# Replacements in a minibinder against a Bradyrhizobium BLUF domain-containing protein

Target, a BLUF domain-containing protein from Bradyrhizobium japonicum: MPGKIVFQVLYTSEAGYAFTRDDLALLLAGARRRNAAVDLTGMLVFAQNLFLQVLEGRAEDVLATFARIEVDSRHKNITTLFRGNAPAGRLFAEWAMGFQLIADADDLPAGLVRVHERINLAQFDHLSALEFLSACQRSLAPA

Starting minibinder, 78 residues: SIGFEDIFVLLDEPENRIGLILPNNQSRKRKIIFREVTKDKIHVIFELPSGQKIEVIFDKKTRILTVTLDGETRKIKV

The predicted pose of the binder on its target:
Amino acid sequence: MPGKIVFQVLYTSEAGYAFTRDDLALLLAGARRRNAAVDLTGMLVFAQNLFLQVLEGRAEDVLATFARIEVDSRHKNITTLFRGNAPAGRLFAEWAMGFQLIADADDLPAGLVRVHERINLAQFDHLSALEFLSACQRSLAPA
Amino acid sequence: SIGFEDIFVLLDEPENRIGLILPNNQSRKRKIIFREVTKDKIHVIFELPSGQKIEVIFDKKTRILTVTLDGETRKIKV
Repeated sequence: MPGKIVFQVLYTSEAGYAFTRDDLALLLAGARRRNAAVDLTGMLVFAQNLFLQVLEGRAEDVLATFARIEVDSRHKNITTLFRGNAPAGRLFAEWAMGFQLIADADDLPAGLVRVHERINLAQFDHLSALEFLSACQRSLAPA
Repeated sequence: SIGFEDIFVLLDEPENRIGLILPNNQSRKRKIIFREVTKDKIHVIFELPSGQKIEVIFDKKTRILTVTLDGETRKIKV
């Protein structure tokens, strides 16, 4: 991937049914395999049956992957927060798909503290979602 | 205006910094109107474009983060 232009899709969605940890593991394993095959990277956060995800890479590959997500029954009520050339370049390069499950306050990465019991991943706009995802990525071990 | 449910605190202990992640563009437009760092505490007051103030105090000994918004306070063990 040339390092000059990176395409980014950032979205929220609801899980299509009540997701278990096994459901998440299957979704994540598939995402990681598919992303690695076309040099996509990103970050996925799951909390209270909502997803927040960013995908980065070559535009054709990001858009094809997002089109597959849009018809995947595991996602519903998809809201796109951003789709286009990444303004700050590649931000989530460490993992084919970084992942954070947040079930309670103890699941938040070091240095990120929620003030309320409930997390609503749908509250973010483009830039606040990137701040949140970046905080989650910083706590992950290097791939 | 925002509520407690909208606030995430970014705590950077090594750098003695407290930041906020807020909905929409408020994170980018909030201002720090008070900051004091002592051996045991980090204390910051933020002012939002709306005029709302968020006071955050982190006590390094107890590891309790205290957040005050509109006269109400929440305490979180970190």

The site combined the target's loop at Gly111–Ile119 with Phe124, Asp125 and nearby helical residues, including Leu127, Glu131 and Phe132. The binder's first strand lay along that loop, making backbone hydrogen bonds. Below, residues numbered above 100 are the target's, and the rest are the binder's.

All structures and binding effects here were computed, not measured. Each variant was made from, and compared with, the best design so far, called the parent.

## 1. F8G + S27N

Owing to F8G + S27N, the complex was predicted to weaken greatly. Phe8, in the first strand, had rested against the target's Leu112, Arg114, Ile119, Phe124 and Phe132, while helical Ser27 only grazed Glu131. The variant could not be placed reliably. Glycine probably left this largely hydrophobic pocket empty, though S27N may have contributed.

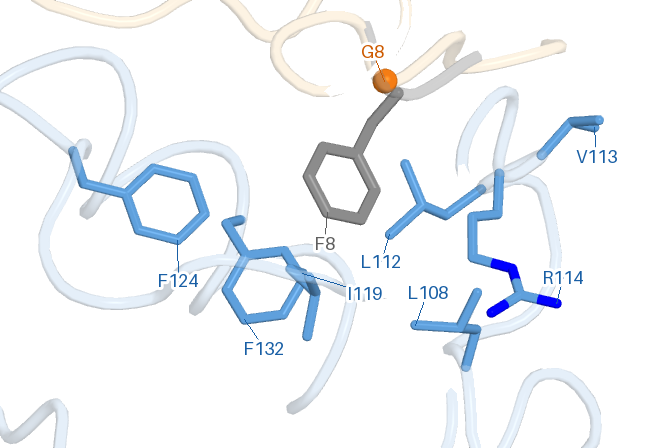
F8G near target Leu112, Ile119, Phe124 and Phe132, with the old side chain gray, the new one orange and target residues blue. Throughout, dashed lines are the polar contacts of just the one model drawn; the text goes by what most predictions agree on, which may be fewer bonds.

## 2. I21M + R28T

I21M + R28T rendered the binder much less potent at binding the target in the prediction. Ile21, in the second strand, had contacted Glu131 and Phe132, and helical Arg28 had lain against Leu127. No dependable pose emerged. Flexible methionine may have fitted poorly, or threonine may have been too short.

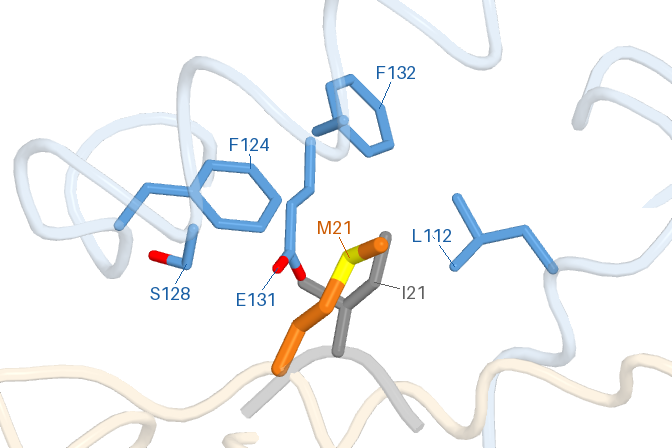
I21M beside target Phe124, Ser128, Glu131 and Phe132.

## 3. L11I + R28V

For L11I + R28V, the predicted consequence for complex formation was a loss. Ile11 kept the backbone hydrogen bond to Gly111 but lost leucine's packing there, and Val28 no longer reached Leu127. A new contact between Phe8 and Leu108 evidently did not compensate.

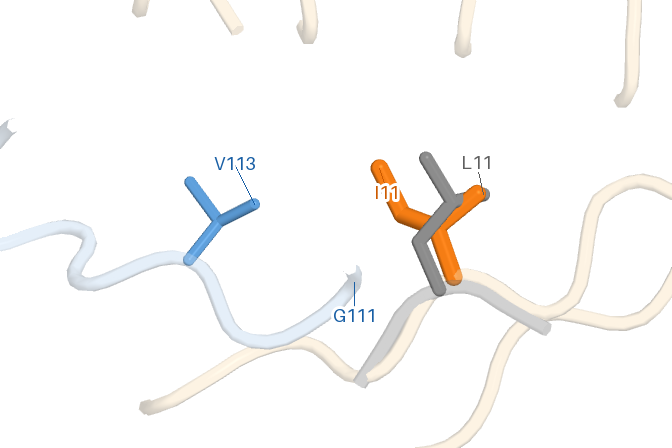
L11I beside target Gly111 and Val113.

## 4. F8W + I76V

With F8W + I76V, the modelled complex strengthened, and this variant became the parent. Trp8 kept phenylalanine's partners and also reached Leu108, suggesting that the larger ring filled the pocket better. Val76, in the last strand, held Val115 but gave up Val113, which Val9 now contacted. Ile7 lost its packing against Val115. Neither replacement was tested alone.

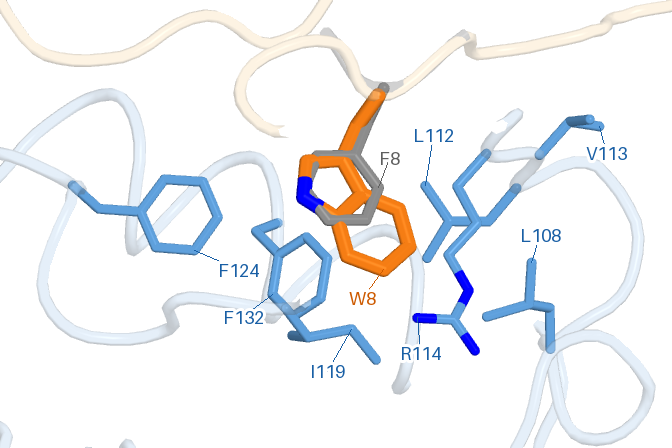
F8W among target Leu108, Leu112, Arg114, Ile119, Phe124 and Phe132.

## 5. E5S + L10F

E5S + L10F made the binder far less potent in predicted binding. Glu5, in the N-terminal loop, had leaned on His116, and Leu10, in the first strand, had brushed Gly111, Leu112 and Ala135. The new pose was uncertain. Serine may have lacked reach, or the ring may have disturbed the strand's fit.

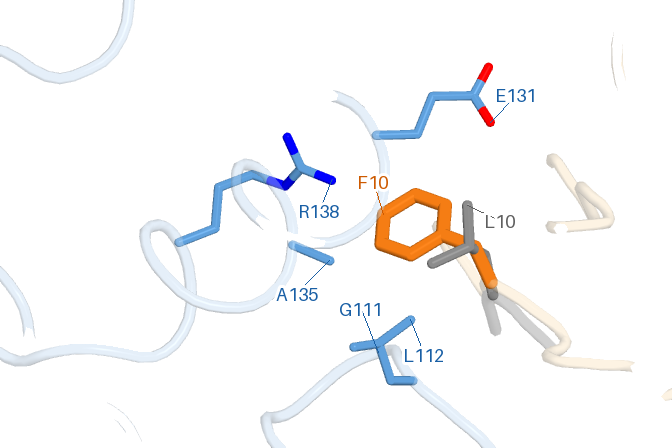
L10F near target Gly111, Leu112, Ala135 and Arg138.

## 6. F4W + L10Y

The computed consequence of F4W + L10Y was a large loss. Trp4 contacted Val115 as phenylalanine had. Tyr10 settled against Gly111, Leu112, Ala135 and Arg138, hydrogen bonding to the last. Val9 lost its packing against Val113, but Val76 picked that up, and Asn25's backbone bonded to Asp125. These richer contacts did not explain the result.

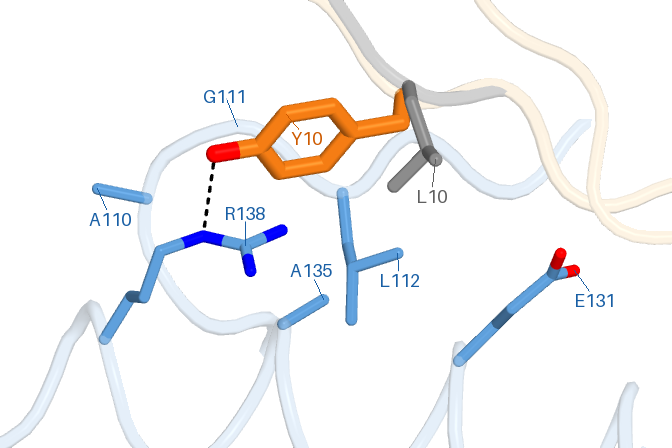
L10Y near target Gly111, Leu112, Ala135 and Arg138.

## 7. I7N + I21H

Owing to I7N + I21H, the complex was expected to weaken sharply. The loop residue Ile7 had only skimmed Arg114, but Ile21 sat against Phe124, Ser128, Glu131 and Phe132. No trustworthy pose was found. Polar histidine plausibly suited those phenylalanines poorly, although I7N could have shared the blame.

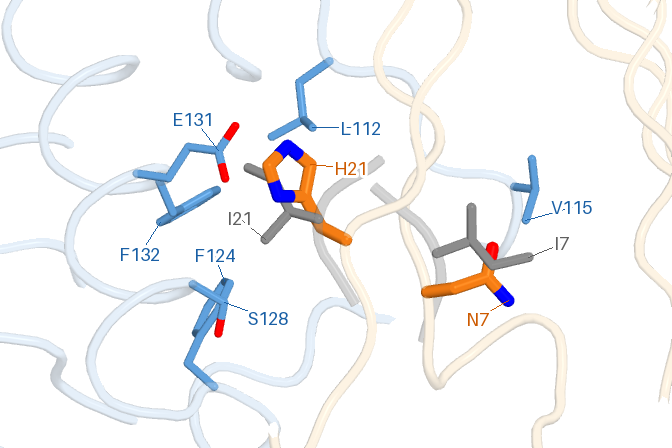
I21H and I7N with target Val115, Phe124, Ser128, Glu131 and Phe132.

## 8. E5Y + I21V

E5Y + I21V left the binder a much poorer predicted partner for the target. Its placement was unreliable. Tyrosine put a bulky ring where Glu5 had met His116, while valine trimmed a carbon from the side chain facing Phe124 and Phe132. Either could have spoiled the fit.

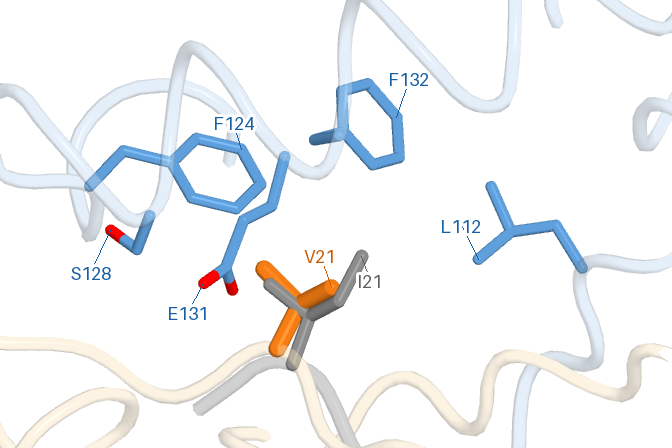
I21V beside target Phe124, Ser128, Glu131 and Phe132.

## 9. G3T + E15R

G3T + E15R brought a predicted gain in complex formation and was carried forward. Neither loop position touched the target consistently, before or after. However, Glu5 gained a hydrogen bond to His116 and a backbone bond to Arg114, and Asp6's backbone bonded to Gln123. Replacing flexible glycine may have steadied that loop, though the charge reversal could also have mattered.

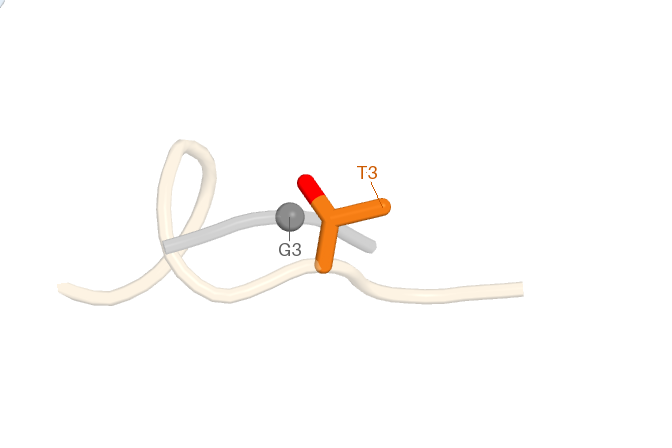
G3T, with no target residue close enough to be drawn.

## 10. E5D + L20A

With E5D + L20A, the predicted complex became far weaker. Asp5 still touched His116 but lost glutamate's hydrogen bonds to it and to Arg114, so charge alone seemed insufficient. Position 20, in the second strand, stayed off the target, but alanine may have loosened the binder's own packing.

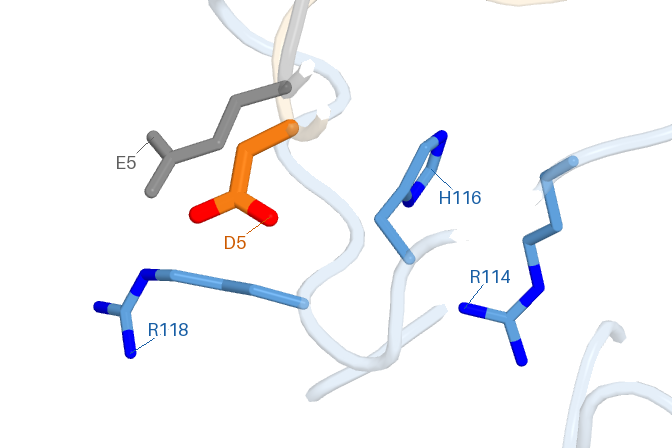
E5D near target Arg114, His116 and Arg118.

## 11. W8F + T66S

W8F + T66S lowered the binder's predicted potency. Phe8 gained His116 but lost Leu108, consistent with the smaller ring filling less of the pocket. Position 66, in the sixth strand, remained out of contact. Glu5 lost its hydrogen bonds, while new ones joined Ile7's backbone to His116 and Arg74 to Val115's backbone.

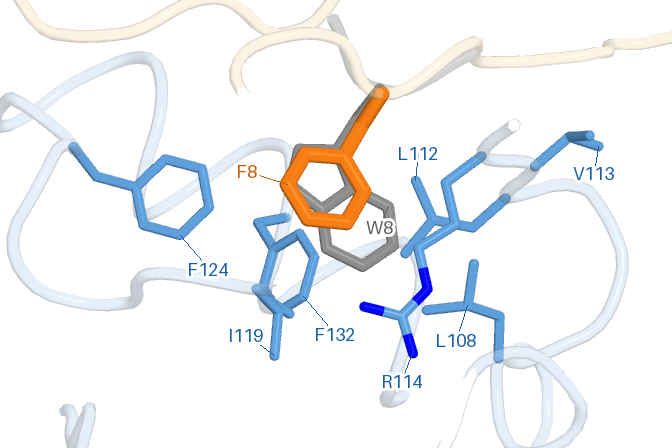
W8F among target Leu108, Leu112, Arg114, Ile119, Phe124 and Phe132.

## 12. L22S + R28A

For L22S + R28A, the modelled consequence was a large loss. Ser22 grazed Ser128 from its loop as leucine had, but Ala28 lost Leu127. Glu5's hydrogen bonds and Val9's packing against Val113 also went, despite new contacts around His116. Every variant that shortened Arg28 had fared worse, suggesting that its reach mattered.

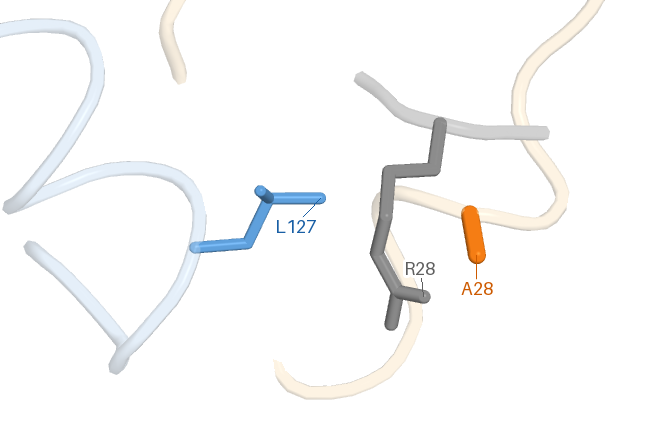
R28A beside target Leu127.

## 13. L10S + L20H

Owing to L10S + L20H, the computed complex weakened drastically. Leu10 had rested on Leu112, while Leu20 had no lasting target contact. The variant found no convincing pose. Both replacements made a hydrophobic position polar, which could have cost packing at the interface or within the binder.

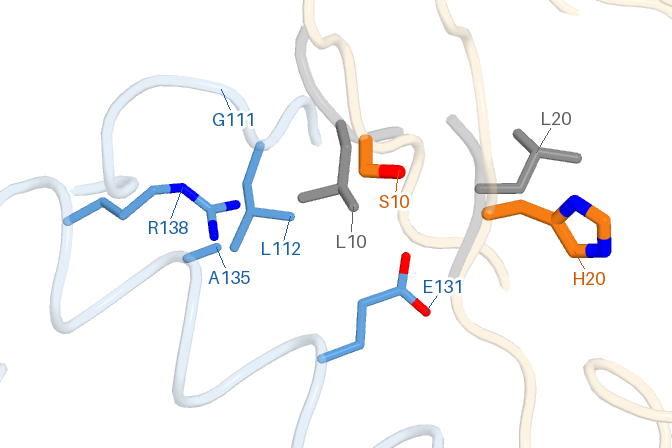
L10S and L20H with target Gly111, Leu112, Ala135 and Arg138.

## 14. D6P + L11F

D6P + L11F rendered the binder much less potent in the model. Proline, which has no backbone NH, lost Asp6's backbone bond to Gln123, while Phe11 kept the bond to Gly111. Ile7 and Trp8 gained contacts, but Glu5's hydrogen bonds and Val9's packing against Val113 disappeared. Proline may have reshaped the loop.

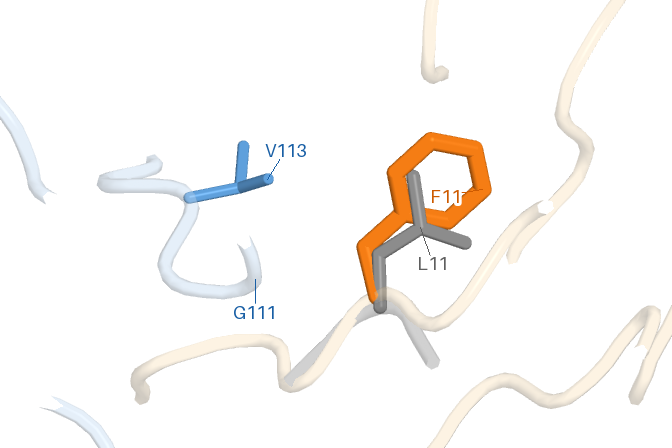
L11F beside target Gly111 and Val113.

## 15. E5I + V78T

The predicted consequence of E5I + V78T was a loss. Ile5 lay against His116 and Arg118 but lacked glutamate's hydrogen bonds, a possible cause. C-terminal Thr78 still met Val113, now with a more polar side chain. Val76 took over Val9's packing against Val113, and Arg74 lost its packing against Val115.

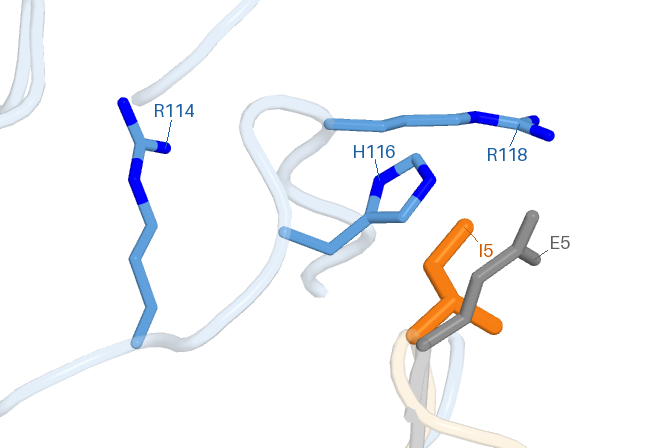
E5I near target Arg114, His116 and Arg118.

## 16. W8H + I21M

With W8H + I21M, the complex was predicted to weaken severely. No reliable arrangement emerged. Trp8 and Ile21 had both covered Phe124 and Phe132, so a smaller, more polar ring together with a flexible methionine probably undermined that shared patch.

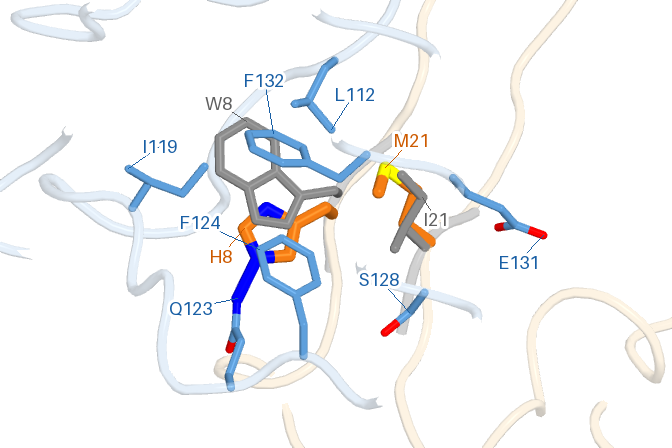
W8H and I21M near target Leu112, Ile119, Phe124 and Phe132.

## 17. V9A + L20I

V9A + L20I sharply reduced the binder's expected potency. Val9 had both paired its backbone with Val113 and packed against it, whereas Leu20 lay off the interface. The pose became uncertain. Alanine offers less surface and favors strands less than valine, though L20I could also have disturbed the fold.

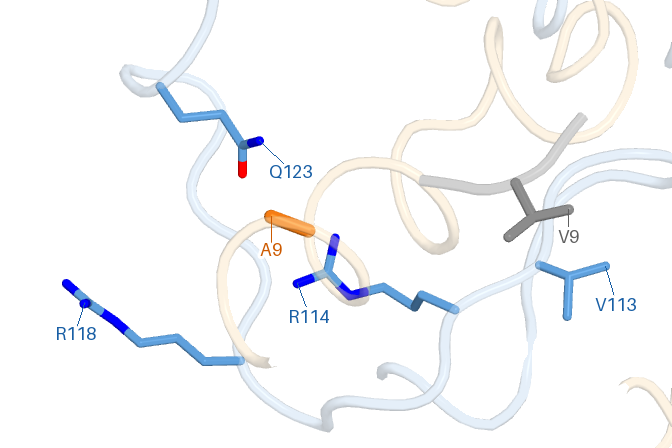
V9A, overlaid on the parent's pose, near target Val113 and Arg114.

## 18. E5L + R74S

For E5L + R74S, the computed consequence was a large loss. Glu5 had hydrogen bonded to Arg114 and His116, and Arg74, in the last strand, had lain against Val115. The variant could not be positioned with confidence. Leucine's side chain cannot hydrogen bond, and serine probably fell short of Val115.

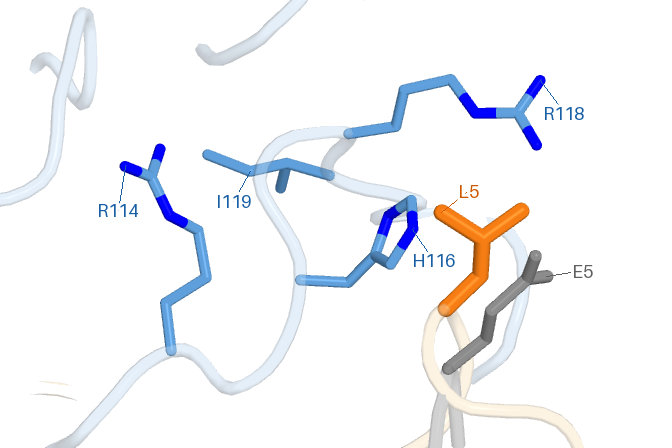
E5L near target Arg114, His116, Arg118 and Ile119.

## 19. P14K + T66S

Owing to P14K + T66S, the predicted complex strengthened, and both replacements were kept. Neither the loop position 14 nor position 66 contacted the target consistently, so the effect was presumably indirect. Ile7's backbone bonded to Arg114, Leu11 reached Val113, and Arg74 replaced Glu5 in hydrogen bonding to His116. T66S appearing here also pointed to W8F as the likelier liability in variant 11.

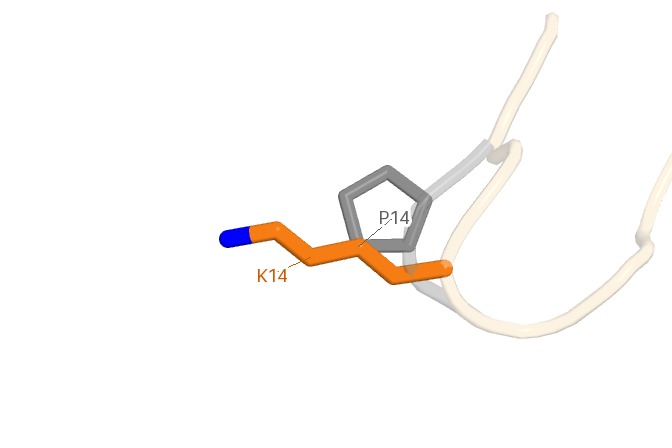
P14K, with no target residue close enough to be drawn.

## What this target wants from a binder

Variant 19 was the best design, with a confidently modelled interface and far better predicted binding than the start. It carried G3T + F8W + P14K + E15R + T66S + I76V.

Final sequence: SITFEDIWVLLDEKRNRIGLILPNNQSRKRKIIFREVTKDKIHVIFELPSGQKIEVIFDKKTRILSVTLDGETRKVKV

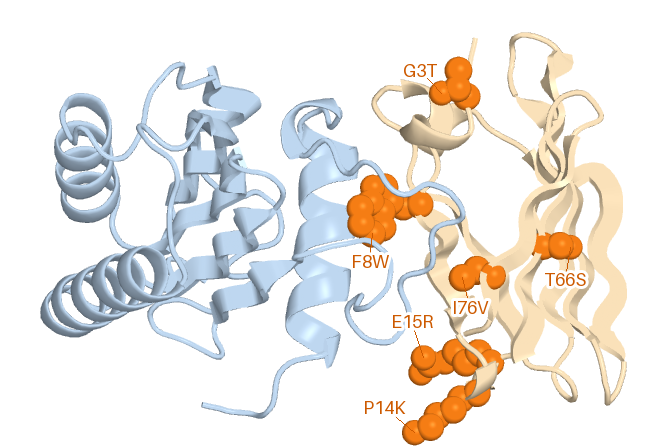
The final complex, with the target pale blue, the binder pale orange and side chains that differ from the start as orange spheres.

The predictions favored a binder strand paired, through Val9 and Leu11, with the backbone of the target's Val113 and Gly111. They favored a large aromatic at position 8, preferably tryptophan, against Leu108, Leu112, Ile119, Phe124 and Phe132, with isoleucine at 21 sharing the phenylalanines and leucine at 10 on Leu112. The binder's Phe4, Leu65, Val67, Val76 and Val78 gave the target's Val113 and Val115 hydrophobic cover.

Around that core, long charged side chains were preferred: Glu5 by His116, Arg74 by Val115 and His116, and Arg28 against Leu127, finally with a salt bridge to Asp125.

The predictions argued against shrinking positions 8, 9, 28 or 74, replacing Glu5 or Ile21, putting aromatics or serine at 10, and putting proline at 6. Since replacements always came in pairs, these preferences remain inferences. Extra contacts did not guarantee a predicted gain, and some gains came from positions away from the target.